# Side-chain choices in a minibinder against a ketosteroid isomerase-like protein

The starting design was a 94-residue helical minibinder, modelled with its fourth helix lying against a ketosteroid isomerase-like protein from Actinomycetes.

Target sequence: MAREVRAYVDAVNARDLDALVAAFGPDGVVIDVTRPIRGHDAIREWARAEVIGGTLKVVSIAERRSNGQKLLVHWAPAGSGGWRAYYDFTVSGGRIVRADLQYA

Starting design: SNPVSESLIEEIDKIIEEVFKKYSEETKEEVKKIVIEFLRTDRSEKEAEEAKKKIFKVTKKQKESDPDLKDDEQELRELADKLVWRVRRAARQQ

This is the structural model for those sequences.
């Protein structure tokens, strides 16, 4: 698993909001199914409200690219049993520039 | 019983379109009724589990009659869990 992608996964499971935000470049974007969340301030608020407290399990690396990886994950936000999803990460300059989060 | 505002209903519609996009309009309307009823309760874990069971039955009914639906039973349970979680979150944000 690519270093930048592992940084995101570890930050989520450590409940480390600062580390989660730092995994993204300053202009990074999260696509939450249909909703774009752009830049560190928006990503921090999104992660604080919806991510921190959840558990992210990597099931497999579904696709490897030179500039990113697509993961099959089981995402269980706080208070849920969780569900499978595809998390497609694009990396540049040692940081995540795009995380496309979709249902499986 | 808790009130369910018109703005919350609009958000529920968006959530159902995202989560159940492969399902029929009949199924979407049935699951919408279930979650609105759930949101009018105390929204306890007991009420949430009852809502999930009802949602599972509705989606299973369509799957048994629709050969294009490929979701297995675990995936149907995940859909129910996801919908109830999303609508509870939407209600808290009102």
């Amino acid at each position: 698993m690519a270093r930048e992608v592992r940084a995101y996964v570890d930050a989520v499971n450590a409940r480390d909001l600062d580390a989660l935000v730092a995994a993204f470049g300053p202009d990074g974007v999260v696509i939450d199914v249909t909703r774009p969340i752009r830049g560190h301030d928006a990503i921090r608020e999104w992660a604080r409200a919806e991510v921190i407290g959840g558990t992210l399990k990597v099931v497999s690396i579904a696709e490897r690219r030179s500039n990113g990886q697509k993961l099959l994950v089981h995402w269980a936000p706080a208070g849920s049993g969780g569900w499978r999803a595809y998390y497609d990460f694009t990396v540049s300059g040692g940081r995540i520039v795009r995380a496309d989060l979709q249902y499986a | 019983s808790n009130p369910v505002s018109e703005s919350l209903i609009e958000e529920i519609d968006k959530i159902i379109e995202e989560v159940f996009k492969k399902y029929s309009e009949e199924t979407k309307e049935e699951v919408k009724k279930i979650v609105i009823e759930f949101l009018r309760t105390d929204r306890s874990e007991k009420e949430a589990e009852e809502a999930k069971k009802k949602i599972f039955k509705v989606t299973k009914k369509q799957k048994e009659s629709d050969p294009d639906l490929k979701d297995d039973e675990q995936e149907l349970r995940e859909l129910a869990d996801k919908l109830v979680w999303r609508v509870r979150r939407a209600a808290r944000q009102q």

Along helix 4, binder Glu75 and Arg89 formed salt bridges with target Arg84 and Glu50, respectively. Between them, binder Glu78, Lys82 and Trp85 surrounded target Trp83, while binder Asp81 and Arg86 hydrogen-bonded to target loops. From helix 1, Glu18 reached target Thr34 and Val19 rested on target Tyr103. All structures and binding changes described here were computed, not measured experimentally.

## 1. D81S and R89Y

With D81S and R89Y together, the design scored far below the start. Binder Asp81 had hydrogen-bonded to the backbone of target Gly81, and binder Arg89 had paired with target Glu50. The variant could not be placed reliably, and this pairing did not separate the two effects.

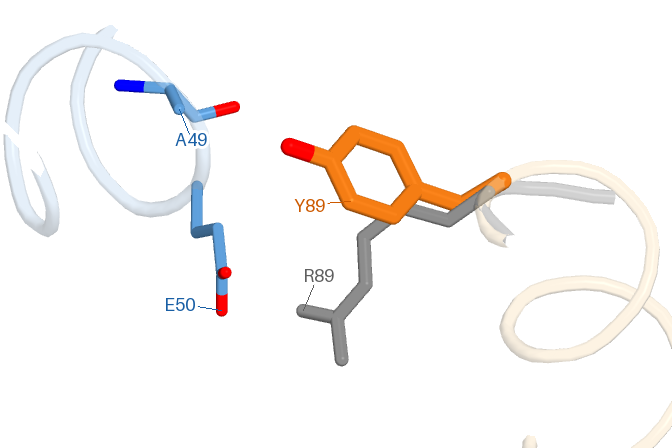
R89Y near target Ala49 and Glu50, with the variant laid onto the earlier pose, the old side chain in gray, the new in orange and target residues in blue. The close-ups each come from a single predicted structure, whose polar contacts are dashed; the text counts only contacts that most of the models share.

## 2. D81L

D81L alone made a poorer predicted binder than the start. Its placement was uncertain, but a leucine side chain cannot hydrogen-bond to target Gly81 as aspartate had, which may explain the decline.

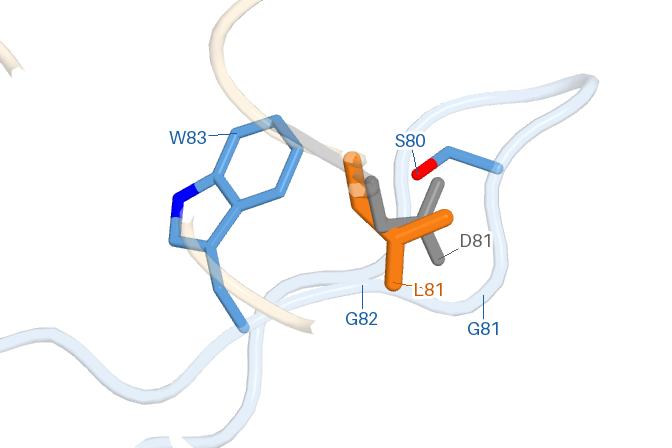
D81L beside target Ser80, Gly81, Gly82 and Trp83.

## 3. E75R

The E75R substitution reduced predicted binding. No dependable complex emerged, although reversing the charge presumably turned an attraction to target Arg84 into repulsion.

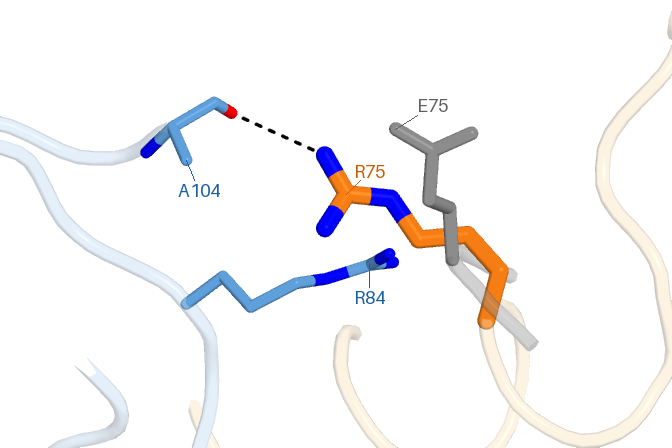
E75R with target Arg84 and Ala104.

## 4. E78D

The E78D design was predicted to bind worse than the start. Binder Glu78 had lain against target Trp83 and hydrogen-bonded to the backbone of target Arg84. Aspartate kept the charge on a shorter side chain, suggesting that reach mattered, though its contacts were unresolved.

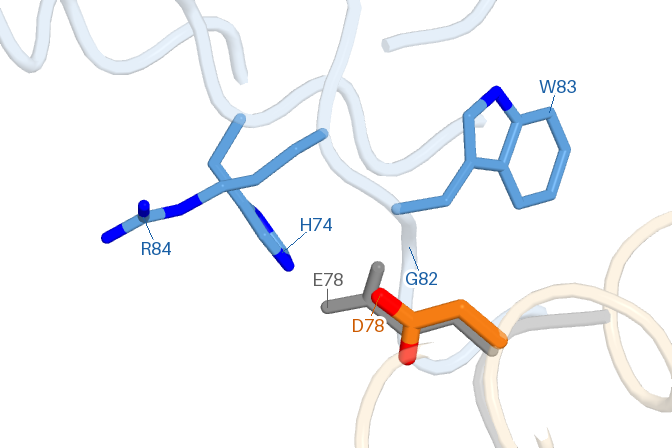
E78D among target His74, Gly82, Trp83 and Arg84.

## 5. D81L and R86K

Combining D81L with R86K was predicted to destabilize the complex. The original side chains had hydrogen-bonded to target Gly81 and Tyr103, and their replacements could not be located with confidence. Since D81L was unfavorable alone, the lysine's effect remained unclear.

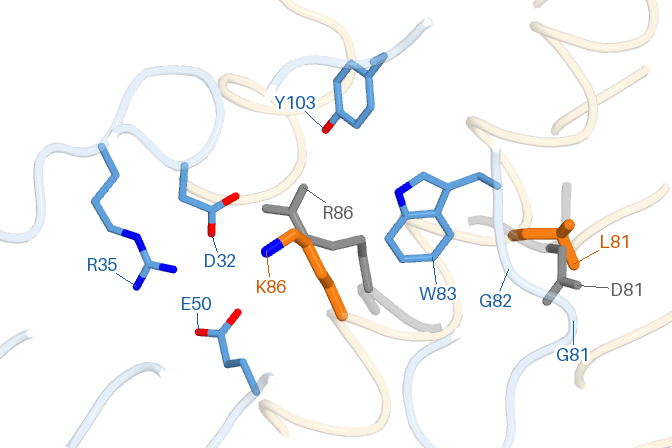
D81L and R86K with nearby target residues, including Gly81, Trp83 and Tyr103.

## 6. R86Y

R86Y left predicted binding essentially unchanged and was not kept. Binder Tyr86 gave up the hydrogen bond to target Tyr103 and instead leaned against that ring and target Trp83. Binder Glu18 also met target Tyr103, and binder Arg89 paired with target Asp32. These gains and the loss may have balanced.

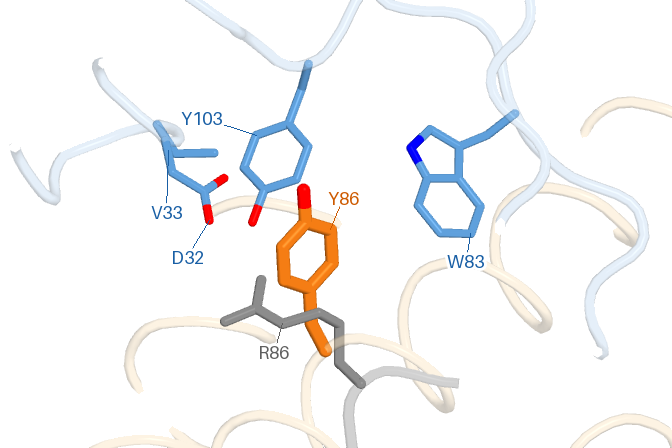
R86Y with target Asp32, Val33, Trp83 and Tyr103.

## 7. R89Y

On its own, R89Y scored below the start. The binding arrangement was uncertain, but losing the salt bridge to target Glu50 probably outweighed any relief from the like charge of target Arg35. The steeper fall in design 1 suggested that D81S had added a cost.

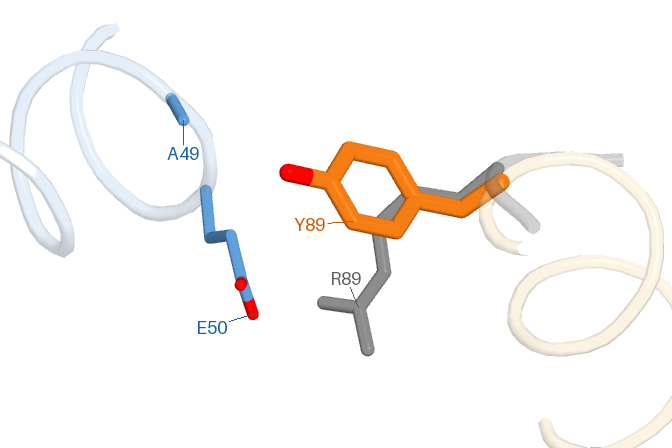
R89Y beside target Ala49 and Glu50.

## 8. E78F

Predicted binding was reduced by E78F. No reliable geometry showed whether the new ring met target Trp83, but it could not replace the side-chain hydrogen bond to target Arg84. Together with E78D, this pointed to a need for both length and polarity.

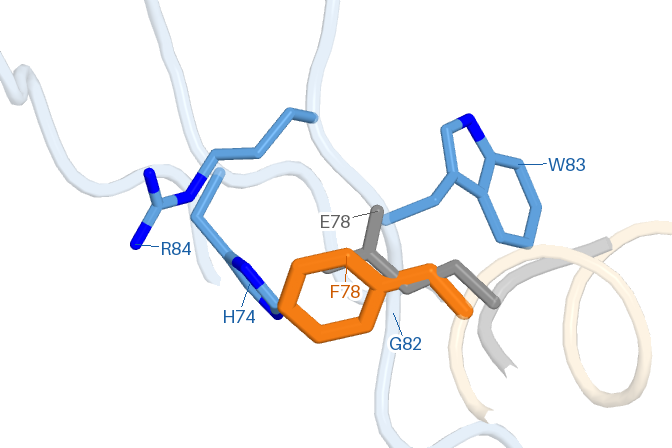
E78F among target His74, Gly82, Trp83 and Arg84.

## 9. W85Y

W85Y gave a better predicted binder, which became the best design so far. Binder Trp85 had contacted target Pro77, Ser80 and Trp83 and hydrogen-bonded to the Ala78 backbone. Tyrosine stayed against Pro77 and Trp83 while bonding to the backbone of target Glu50. Binder Arg89 gained a salt bridge to target Asp32, and binder Asp81 lost its bond to target Gly81. The smaller ring may have let the helix settle more favorably.

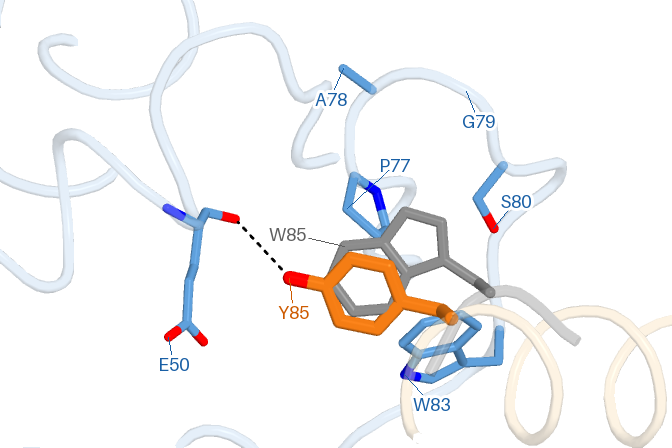
W85Y with target Glu50, Trp83 and the loop from Pro77 to Ser80.

## 10. E45Q and D81S

Adding E45Q and D81S to the W85Y design reduced predicted binding. Binder position 45, in helix 3, only grazed target Gly79 before and after. Binder Asp81 had rested on target Trp83, whereas serine merely brushed it and the preceding loop. That loss seemed the likelier cause, though it was not isolated, and a new salt bridge from binder Glu78 to target Arg84 did not compensate.

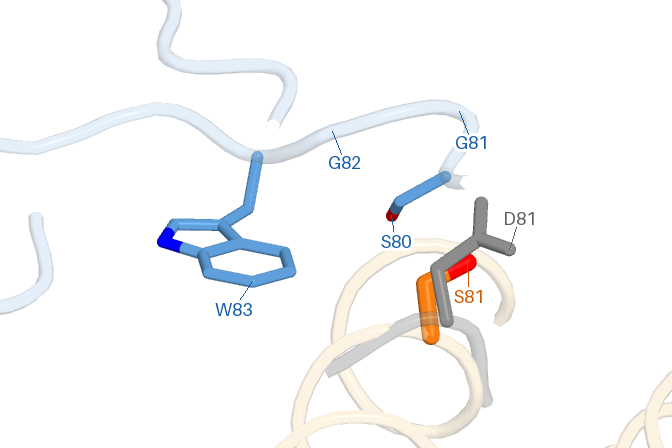
D81S beside target Ser80, Gly81, Gly82 and Trp83.

## 11. D81E

D81E scored far above the best design so far and was carried forward with W85Y. Glutamate kept contact with target Trp83, hydrogen-bonded to target Ser80 and the Gly81 backbone, and lay against Gly81. Its extra methylene probably brought the carboxylate within reach of the loop. Binder Glu78 also gained a backbone hydrogen bond and a salt bridge with target Arg84, while binder Tyr85 lost its bond to target Glu50.

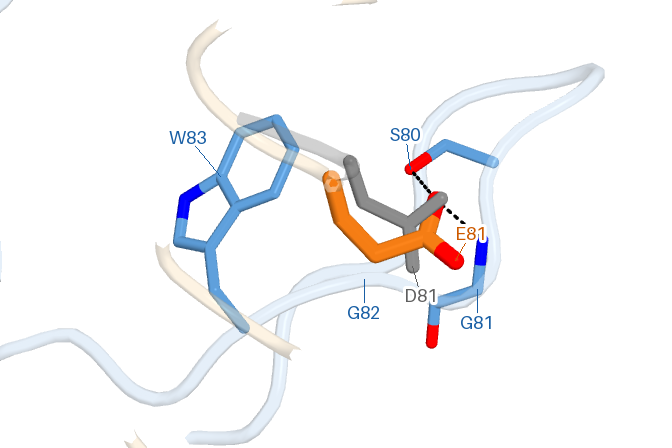
D81E beside target Ser80, Gly81, Gly82 and Trp83.

## 12. L79R

The L79R variant was predicted to bind far worse than the best design so far. Binder Leu79 had no consistent target partner, and arginine only skimmed target Ala104, while the salt bridge from binder Arg89 to target Asp32 disappeared. These changes did not readily explain so large a drop.

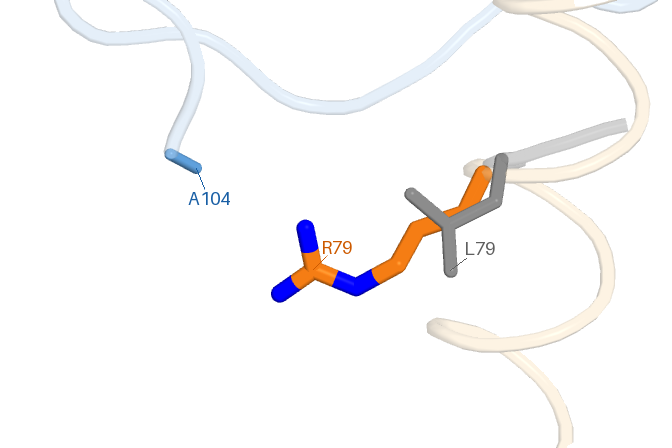
L79R near target Ala104.

## 13. E78D and Q93S

Together, E78D and Q93S sharply reduced predicted binding. Binder Asp78 still met target Trp83 and the Arg84 backbone, but neither it nor binder Glu75 formed a salt bridge with Arg84. Binder Ser93 lacked glutamine's faint contacts with target Arg35 and Glu50, and binder Arg89 parted from target Asp32. The shortened acid was a plausible cause, given design 4, although Q93S may have contributed.

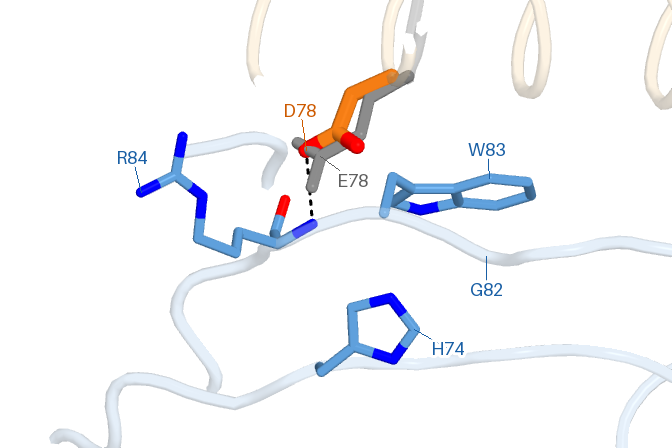
E78D with target His74, Gly82, Trp83 and Arg84.

## 14. R89G

R89G produced a far poorer predicted binder. Removing the side chain erased the salt bridges to target Asp32 and Glu50, and glycine may also have loosened the helix. Binder Tyr85 regained its bond to the target Glu50 backbone, but binder Glu81 no longer nestled against target Gly81.

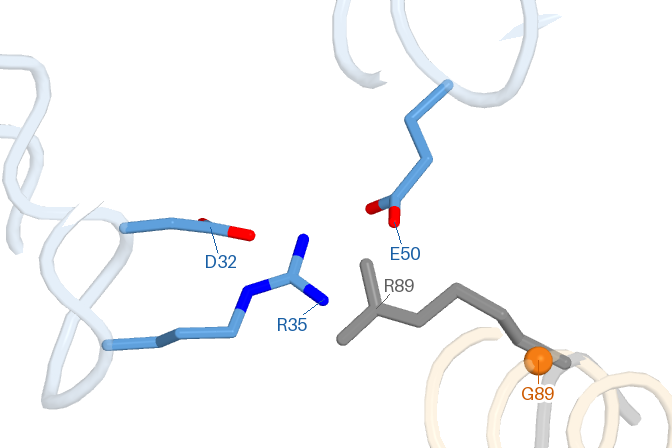
R89G facing target Asp32, Arg35 and Glu50.

## 15. V19I

With V19I, the design scored about level with the best so far, and valine was retained. Both branched, hydrophobic side chains sat against target Tyr103, so the extra carbon apparently added little.

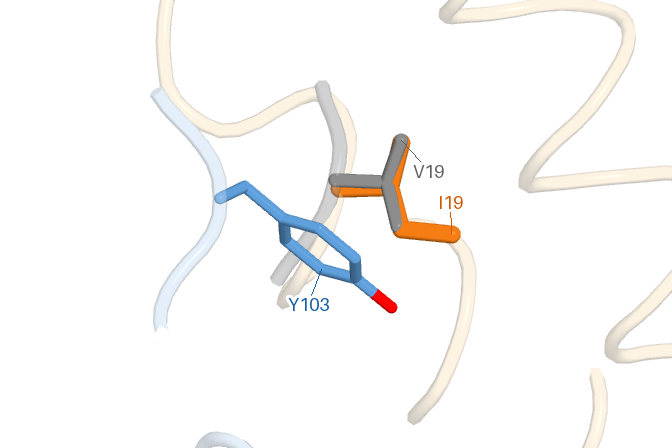
V19I beside target Tyr103.

## 16. E75T and K82A

E75T and K82A together greatly improved predicted binding, and both were kept. Binder Thr75 replaced the salt bridge to target Arg84 with a hydrogen bond, while binder Asp72 took over the charge pairing and binder Gln74 and Glu78 closed around that arginine. Binder Ala82 touched target Trp83 and Tyr103, as lysine had. Binder Glu81 eased away from target Gly81, and binder Arg89 left target Asp32 and Arg35. A small nonpolar group may have fitted the aromatic surface better, but neither substitution was tested alone.

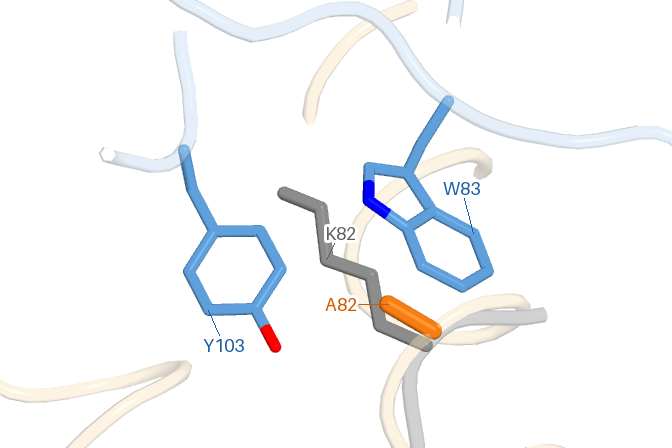
K82A with target Trp83 and Tyr103.

## 17. E81P

E81P was predicted to destabilize the complex severely relative to design 16. Proline lost the hydrogen bonds to target Ser80 and Gly81 and scarcely reached target Trp83. Binder Leu79 and Tyr85 also lost their packing with target Tyr103 and Ser80, respectively, perhaps because proline distorted the helix.

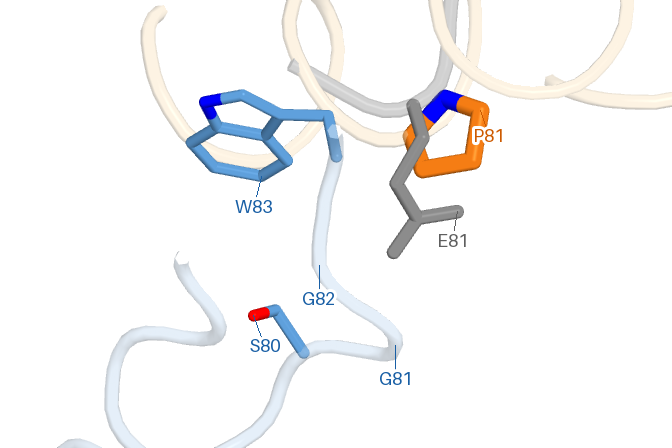
E81P beside target Ser80, Gly81, Gly82 and Trp83.

## What the predictions favored

Design 16 was the best overall, carrying E75T, D81E, K82A and W85Y. It scored far above the start, and its interface was modelled with confidence.

Final design: SNPVSESLIEEIDKIIEEVFKKYSEETKEEVKKIVIEFLRTDRSEKEAEEAKKKIFKVTKKQKESDPDLKDDEQTLRELAEALVYRVRRAARQQ

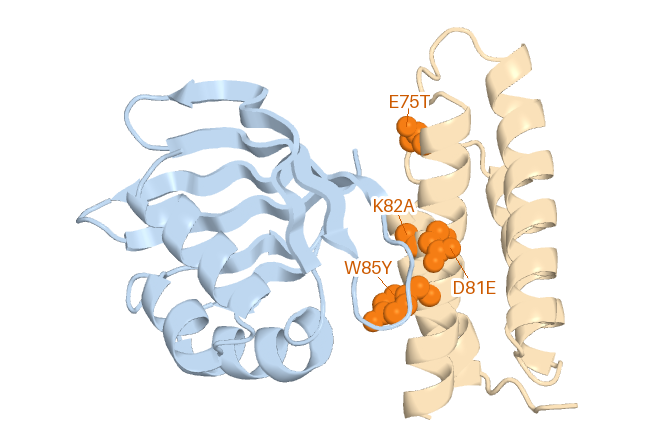
The whole final complex, with the target in pale blue, the binder in pale orange and side chains that differ from the start as orange spheres.

The predictions favored a helix that enclosed target Trp83 and engaged the neighboring loop and Arg84. Glutamate was preferred at binder positions 78 and 81, apparently for its reach to target Arg84 and to Ser80 and Gly81. Tyrosine outperformed tryptophan at binder position 85, and Thr75 with Ala82 was favored as a pair, with binder Asp72 supplying a further charge partner for target Arg84.

Arginine was the best residue tried at binder position 89, although its partners shifted from target acids to the Ala49 backbone in the final model. Around target Tyr103 there was more latitude, with valine or isoleucine tolerated at binder position 19 and arginine or tyrosine at 86. The predictions disfavored binders with arginine at 75 or 79, aspartate or phenylalanine at 78, tyrosine or glycine at 89, and leucine, proline or probably serine at 81.